Student: The target is bacterial acyl carrier protein: METITRKKIEQSCLQTIAVEMGLKSNDLNTEMNLRDDLDIVSLDAMNIIMALEDEFKIEADIETVLEMQKVSDIIDHLEIRINS

The starting nanobody, numbered sequentially along its chain, is: QVQLQESGGGLVQAGGSLRLSCTTSGFTGSIYLLSWFRQAPGEEREFVGAIRTDSGRTYYADSVKGRFTISRDNAKNTFYLQMNSLKTEDTAVYYCAAFERYPYTGRPQPYWGQGTQVTVSS

Here is the predicted structure of the unmutated complex.
Amino acid sequence: METITRKKIEQSCLQTIAVEMGLKSNDLNTEMNLRDDLDIVSLDAMNIIMALEDEFKIEADIETVLEMQKVSDIIDHLEIRINS
Amino acid sequence: QVQLQESGGGLVQAGGSLRLSCTTSGFTGSIYLLSWFRQAPGEEREFVGAIRTDSGRTYYADSVKGRFTISRDNAKNTFYLQMNSLKTEDTAVYYCAAFERYPYTGRPQPYWGQGTQVTVSS
């Protein structure tokens, strides 16, 4: 079982959001609201989580991810799935 | 050619049921997720549910959980959305989507069907 640091997970998540939404990763932070700050709707969230699943070779809980509010919530979820 | 084709849409009274079908063909890579989305006029396309092709695990949006069921028939390359206890709020164009495991460089994108109209009357 491979352990990946939270810092690596955070960097990948912010970069993936930046690519998917056409933003700069330097403009993003983990406390941003997915909908209100980043305009991420369910299709965007699906594309983001599918890319992160492929990168980390994990299976995310899609129902849980689609109900999340903040970037940090996605990172928390990924950390659990990667390290479980 | 990669194709997804929805069928089974129509007009139904509230409280009724309808089954949508999505037939997939022409894929050369591995499809790992099959999904339903819907879009009402003036709204963004929203997630309805999905099924993992390897495990059969299903996922549903909260708004449809307990009322909608996704199933698959691998022999027919078809997956279904069984919609029960329909509400007027379920009125939308329903799209099926297929996510391929080997995404292109750059931005991963699903393949989409053309959509089928579901109208729920009171």
């Amino acid at each position: 079982m491979e352990t990946i640091t939270r810092k690596k997970i955070e960097q990948s998540c912010l970069q993936t959001i930046a690519v998917e939404m056409g933003l700069k990763s330097n403009d993003l932070n983990t406390e941003m609201n997915l909908r209100d700050d980043l305009d991420i709707v369910s299709l965007d969230a699906m594309n983001i989580i599918m890319a992160l699943e492929d990168e980390f070779k994990i299976e995310a809980d899609i129902e849980t991810v689609l109900e999340m509010q903040k970037v940090s919530d996605i990172i928390d979820h990924l950390e659990i799935r990667i390290n479980s | 050619q990669v194709q997804l084709q929805e069928s089974g849409g129509g007009l139904v009274q509230a409280g009724g049921s309808l089954r949508l079908s999505c037939t997939t063909s022409g894929f050369t890579g591995s499809i790992y997720l099959l999904s339903w989305f819907r879009q009402a006029p003036g709204e963004e396309r929203e997630f309805v549910g999905a099924i993992r092709t390897d495990s059969g695990r299903t996922y549903y949006a909260d708004s449809v959980k307990g009322r909608f069921t996704i199933s698959r028939d691998n022999a027919k390359n078809t997956f279904y959305l069984q919609m029960n206890s329909l509400k007027t709020e379920d009125t939308a164009v329903y799209y099926c989507a297929a996510f391929e495991r080997y995404p292109y460089t750059g931005r991963p994108q699903p393949y989409w069907g053309q959509g089928t109209q579901v109208t729920v009357s009171s």

Tutor: The structures and binding effects here are model predictions, so experiments might show something different.

Student: Does R to M at position 101 of the binder leave binding increased, decreased or unchanged?

Tutor: Greatly decreased, in the prediction. R101, in CDR3, only grazes target D54, and with methionine the binder has no reliable placement. Losing a positive charge near an acidic surface may matter, but so faint a contact hardly explains the drop.

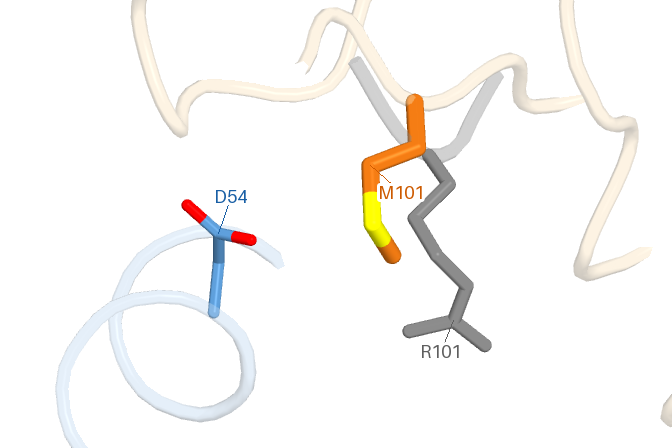
R to M at position 101 near target D54, overlaid on the earlier pose, with the old side chain gray, the new one orange and target residues blue. Dashes in these pictures mark polar contacts in a single prediction; the text counts only contacts that most of the models share.

Student: How does F to L at position 99 alter recognition of the target?

Tutor: Predicted recognition worsens. In CDR3, F99 rests against target M46 and M50. Leucine touches L43, M46 and N47 but leaves M50, and binder Y60 loses its backbone hydrogen bond to target E63. The larger ring probably seats the binder better on the two methionines.

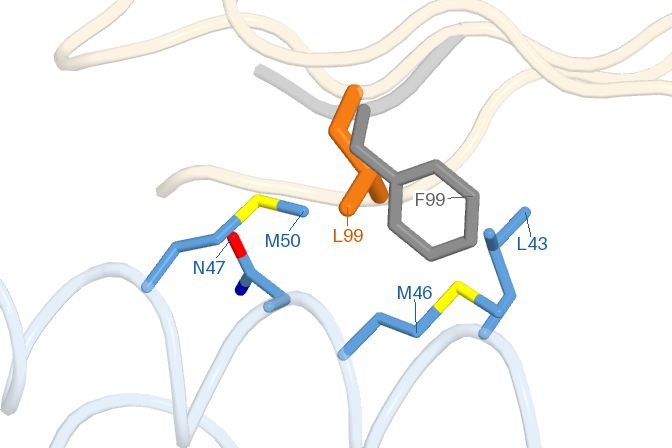
F to L at position 99 with target L43, M46, N47 and M50, the old binder overlaid on the new pose.

Student: Does Y to W at position 32 weaken or strengthen the grip?

Tutor: It weakens the modelled grip. Either ring at this CDR1 position lies against target M50. Contacts form elsewhere, but binder F47 leaves target I62 and binder R52 loses its hydrogen bond to the target's A60 backbone, suggesting that the extra bulk shifts the fit.

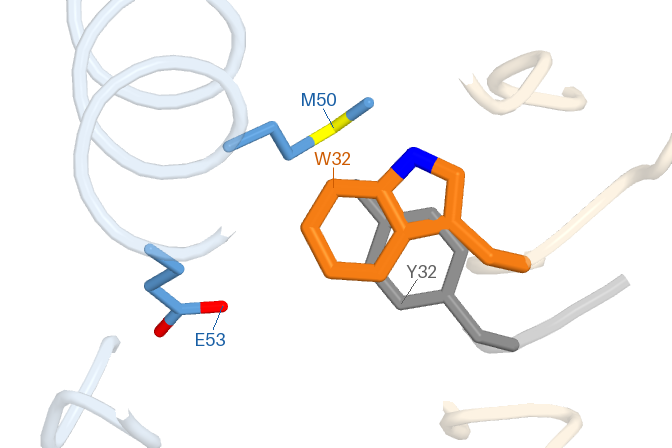
Y to W at position 32, beside target M50 and E53.

Student: Say whether Y to M at position 32, with R to Y at position 52, raises binding.

Tutor: It doesn't; predicted binding falls sharply. M32 keeps target M50 and adds E53. In CDR2, Y52 hydrogen-bonds to target E53 and the A60 backbone, but cannot replace arginine's salt bridges to E53 and E59. The lost charge is a likely cause, though this design doesn't separate the swaps.

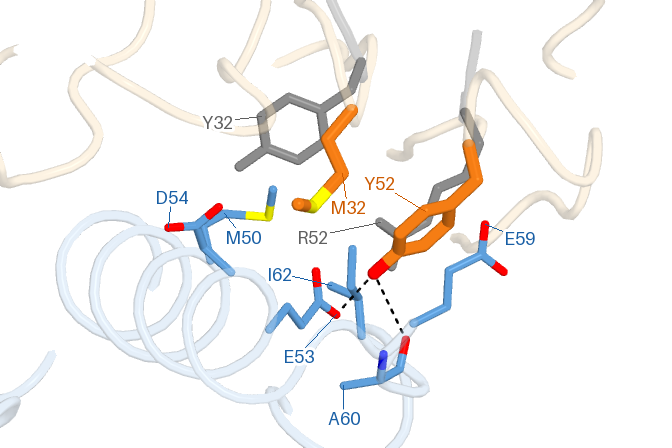
Y to M at position 32 and R to Y at position 52, with target M50, E53, E59 and A60.

Student: Classify the effect on binding of R to N at position 52 with Y to I at position 59.

Tutor: A large predicted decrease. Besides R52's salt bridges, the pair removes a CDR2 tyrosine that hydrogen-bonds to target E59 and lies across D61, I62 and E63. No dependable complex emerges, so the new contacts are unknown.

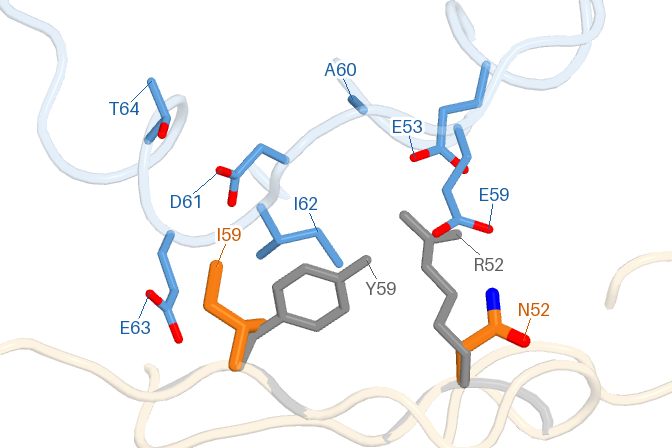
R to N at position 52 and Y to I at position 59, overlaid on the earlier pose near target E53, E59 and I62.

Student: What does Y to N at position 59 alone do to recognition?

Tutor: Recognition is predicted to worsen. Asparagine still touches target I62, but loses D61, E63 and the hydrogen bond to E59. It seems too small to span the patch that tyrosine covers.

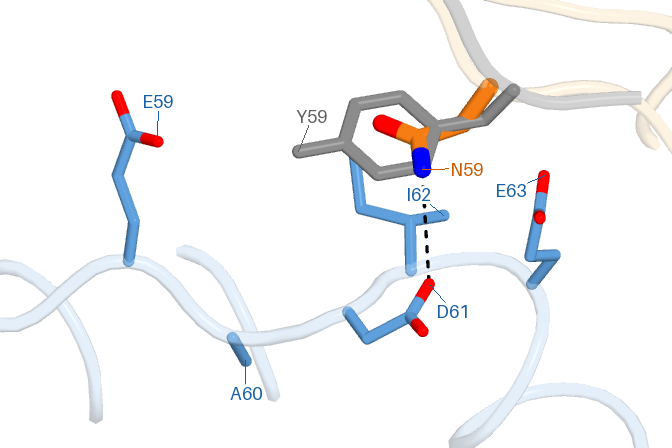
Y to N at position 59, with target E59, D61, I62 and E63.

Student: Is the grip weaker or stronger with P to Y at position 108?

Tutor: Stronger, by prediction. Proline in this CDR3 position just brushes target N47. Tyrosine lies along N47, M50, A51 and D54, hydrogen-bonding to D54 and, through its backbone, to N47. Binder Y102 also engages target D54. A broad ring with a polar tip appears to suit this partly greasy, partly polar helix face. This becomes the best design so far.

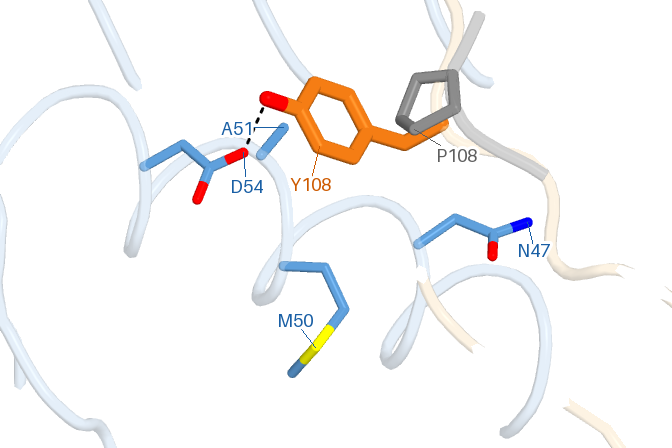
P to Y at position 108, with target N47, M50, A51 and D54.

Student: Say whether adding Y to K at position 32 raises binding.

Tutor: It does, in the model. Lysine keeps tyrosine's contact with target M50, hydrogen-bonds to that residue's backbone and forms salt bridges with E53 and D54. Its carbon chain plausibly supplies the packing while its charged tip meets the acids. K32 joins Y108 in the best design so far.

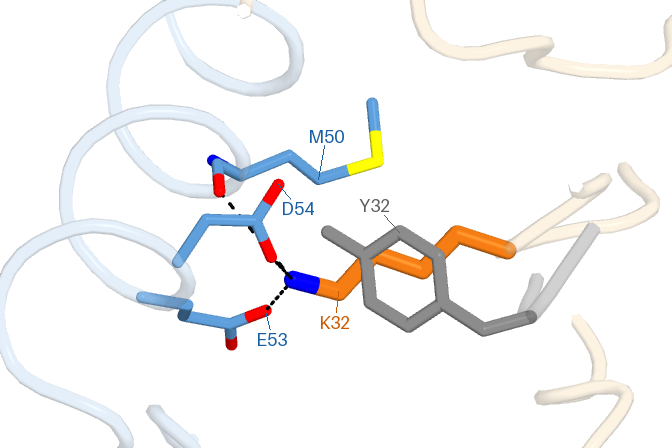
Y to K at position 32, with target M50, E53 and D54.

Student: How would you classify binding after K to D at position 32 with R to N at position 52?

Tutor: Greatly decreased, with no trustworthy placement predicted. The swaps remove the positive partners of target E53, D54 and E59, and aspartate probably adds repulsion. Their separate costs can't be read from this design.

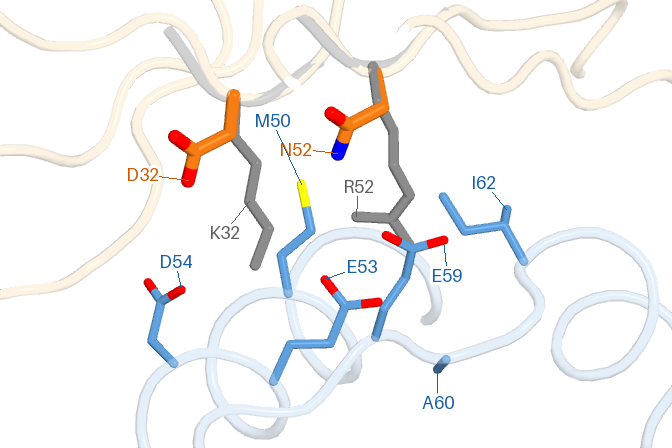
K to D at position 32 and R to N at position 52, overlaid on the earlier pose near target E53, D54 and E59.

Student: How do L to I at position 34 and R to N at position 107 together alter recognition?

Tutor: Computed recognition improves. Neither residue at CDR1 position 34 makes lasting contact, while in CDR3, N107 gives up arginine's contact with target V19 and salt bridge to E20. Elsewhere, framework F37 regains target L43, and framework F47 gains contact with target I62 and a backbone hydrogen bond to S42. The benefit may be indirect, and neither swap can be credited alone. Both enter the best design so far.

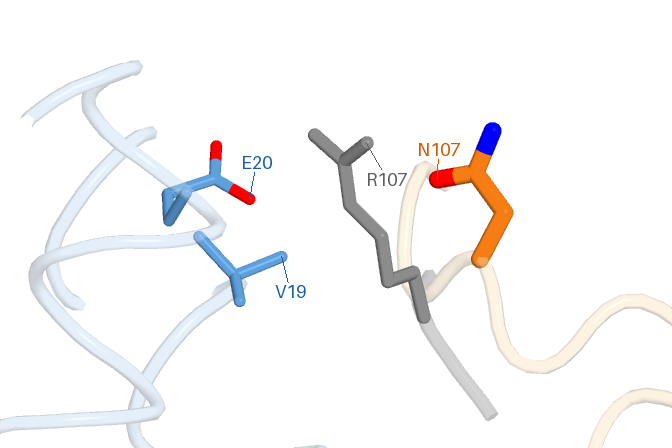
R to N at position 107, with target V19 and E20.

Student: Does R to V at position 52, with P to R at position 110, weaken or strengthen the grip?

Tutor: It weakens the predicted grip severely. Valine cannot form R52's salt bridges, and arginine puts bulk and charge where CDR3's P110 only skims target L43 and N47. The binder's placement becomes uncertain, and either swap could contribute.

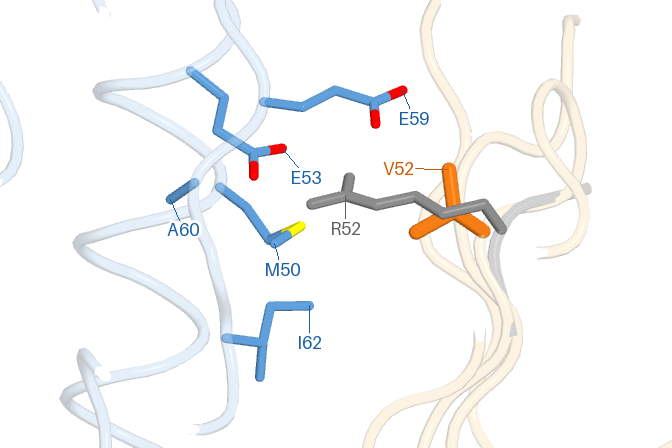
R to V at position 52, overlaid on the earlier pose near target E53, E59 and A60.

Student: Say whether Y to K at position 59, with Y to D at position 102, raises binding.

Tutor: It doesn't; computed binding is far lower. K59 gains a salt bridge to target D61 but loses tyrosine's packing across D61, I62 and E63. In CDR3, D102 loses the packing and backbone hydrogen bond with target D54. Charge pairing apparently cannot make up for both rings.

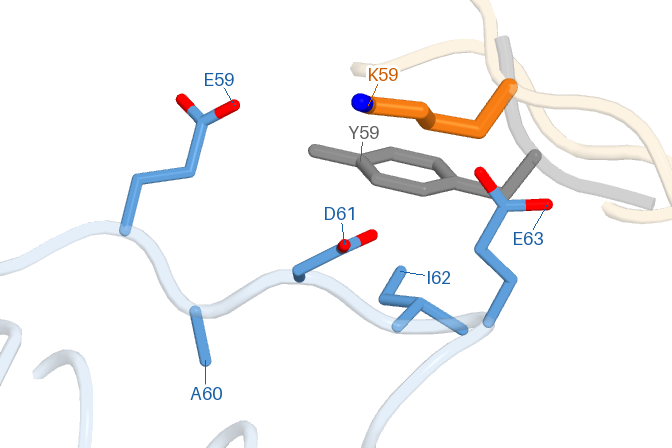
Y to K at position 59, with target D61, I62 and E63.

Student: Classify the effect of R to Q at position 52 on binding.

Tutor: A steep predicted decrease. Glutamine touches and hydrogen-bonds to target E59, but it is shorter and neutral, and both salt bridges and the bond to the A60 backbone disappear.

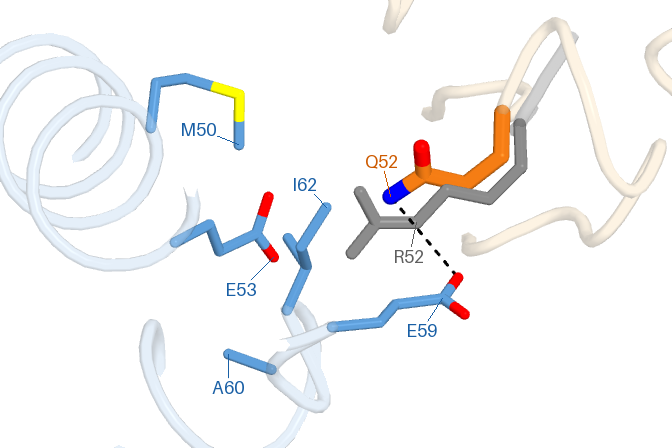
R to Q at position 52, with target E53, E59 and A60.

Student: How does Y to D at position 104 change recognition?

Tutor: Modelled recognition worsens. Neither residue at this CDR3 position holds a steady contact, so there is no direct explanation. Binder F47 and Y102 lose their backbone hydrogen bonds to the target, perhaps because the loop shifts or the added negative charge disfavors an acidic partner.

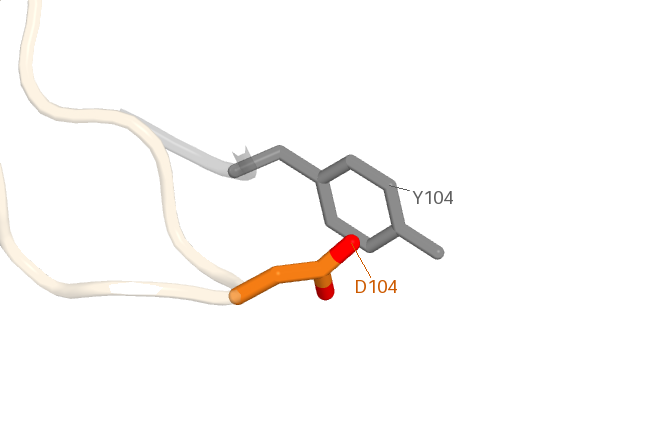
Y to D at position 104, the old binder overlaid on the new pose, with no target residue close enough to draw.

Student: Does R to K at position 52 loosen or tighten the grip?

Tutor: It loosens the predicted grip greatly. Lysine keeps the salt bridges to target E53 and E59, but loses the packing against E59 and the bond to the A60 backbone. Charge alone seems insufficient: arginine's flat, branched tip can serve several partners at once.

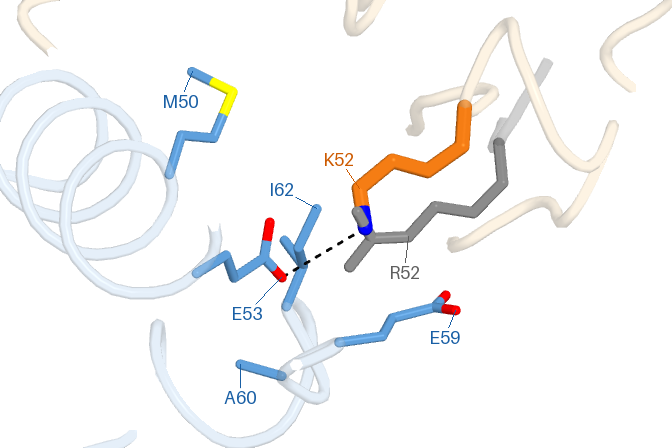
R to K at position 52, with target E53, E59 and A60.

Student: Say whether E to V at position 100 raises binding.

Tutor: It doesn't; predicted binding is about flat. Both side chains at this CDR3 position scarcely reach target D54, which may be why removing the charge matters little. The swap isn't kept.

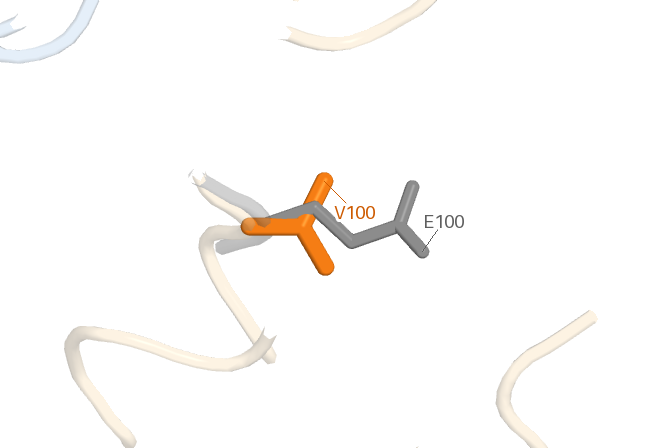
E to V at position 100, with no target residue close enough to draw.

Student: Is binding increased, decreased or unchanged by R to N at position 52 alone?

Tutor: Greatly decreased, the model predicts. Asparagine makes only a hydrogen bond to target E59, without arginine's salt bridges or its bond to A60. Binder K32 also loses its bond to the target's M50 backbone. Asparagine seems to lack both the reach and the charge for this site.

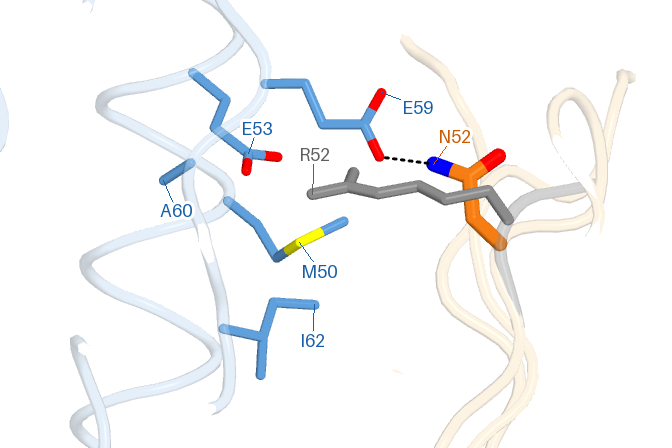
R to N at position 52, with target E53, E59 and A60.

Student: Which design is best overall?

Tutor: The one combining Y to K at position 32, L to I at position 34, R to N at position 107 and P to Y at position 108. It is predicted to bind far better than the start, with a confidently modelled interface.

Its sequence is: QVQLQESGGGLVQAGGSLRLSCTTSGFTGSIKLISWFRQAPGEEREFVGAIRTDSGRTYYADSVKGRFTISRDNAKNTFYLQMNSLKTEDTAVYYCAAFERYPYTGNYQPYWGQGTQVTVSS

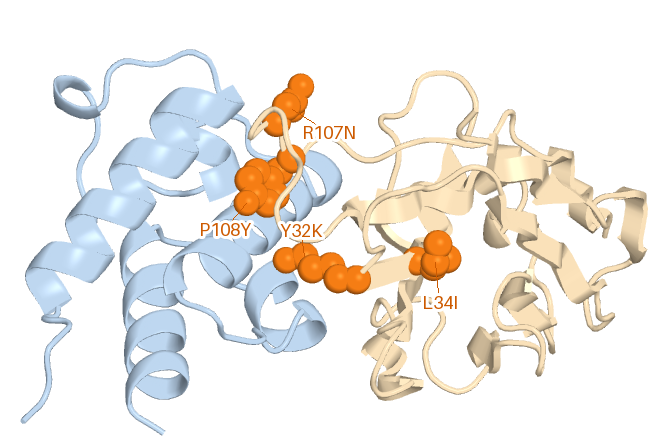
The final complex, with the target pale blue, the binder pale orange and the side chains that differ from the start as orange spheres.

Student: What does this target want from a binder?

Tutor: The predictions favor positive side chains that also pack and hydrogen-bond: lysine at 32 for target E53 and D54, and specifically arginine at 52 for E53, E59 and the A60 backbone. They favor rings along the target's surface, with binder Y59 across target D61 to E63, binder F99 on target M46 and M50, and binder Y108 on target M50, A51 and D54. Binder Y102 and framework F37 and F47 add further packing, while I34 and N107 are supported only as a pair.

They disfavor replacing R52, even with lysine, shrinking the rings at 59 or 99, and placing tryptophan at 32 or methionine at 101. Every design that adds an aspartate is also predicted to bind less well, though only position 104 shows that in isolation.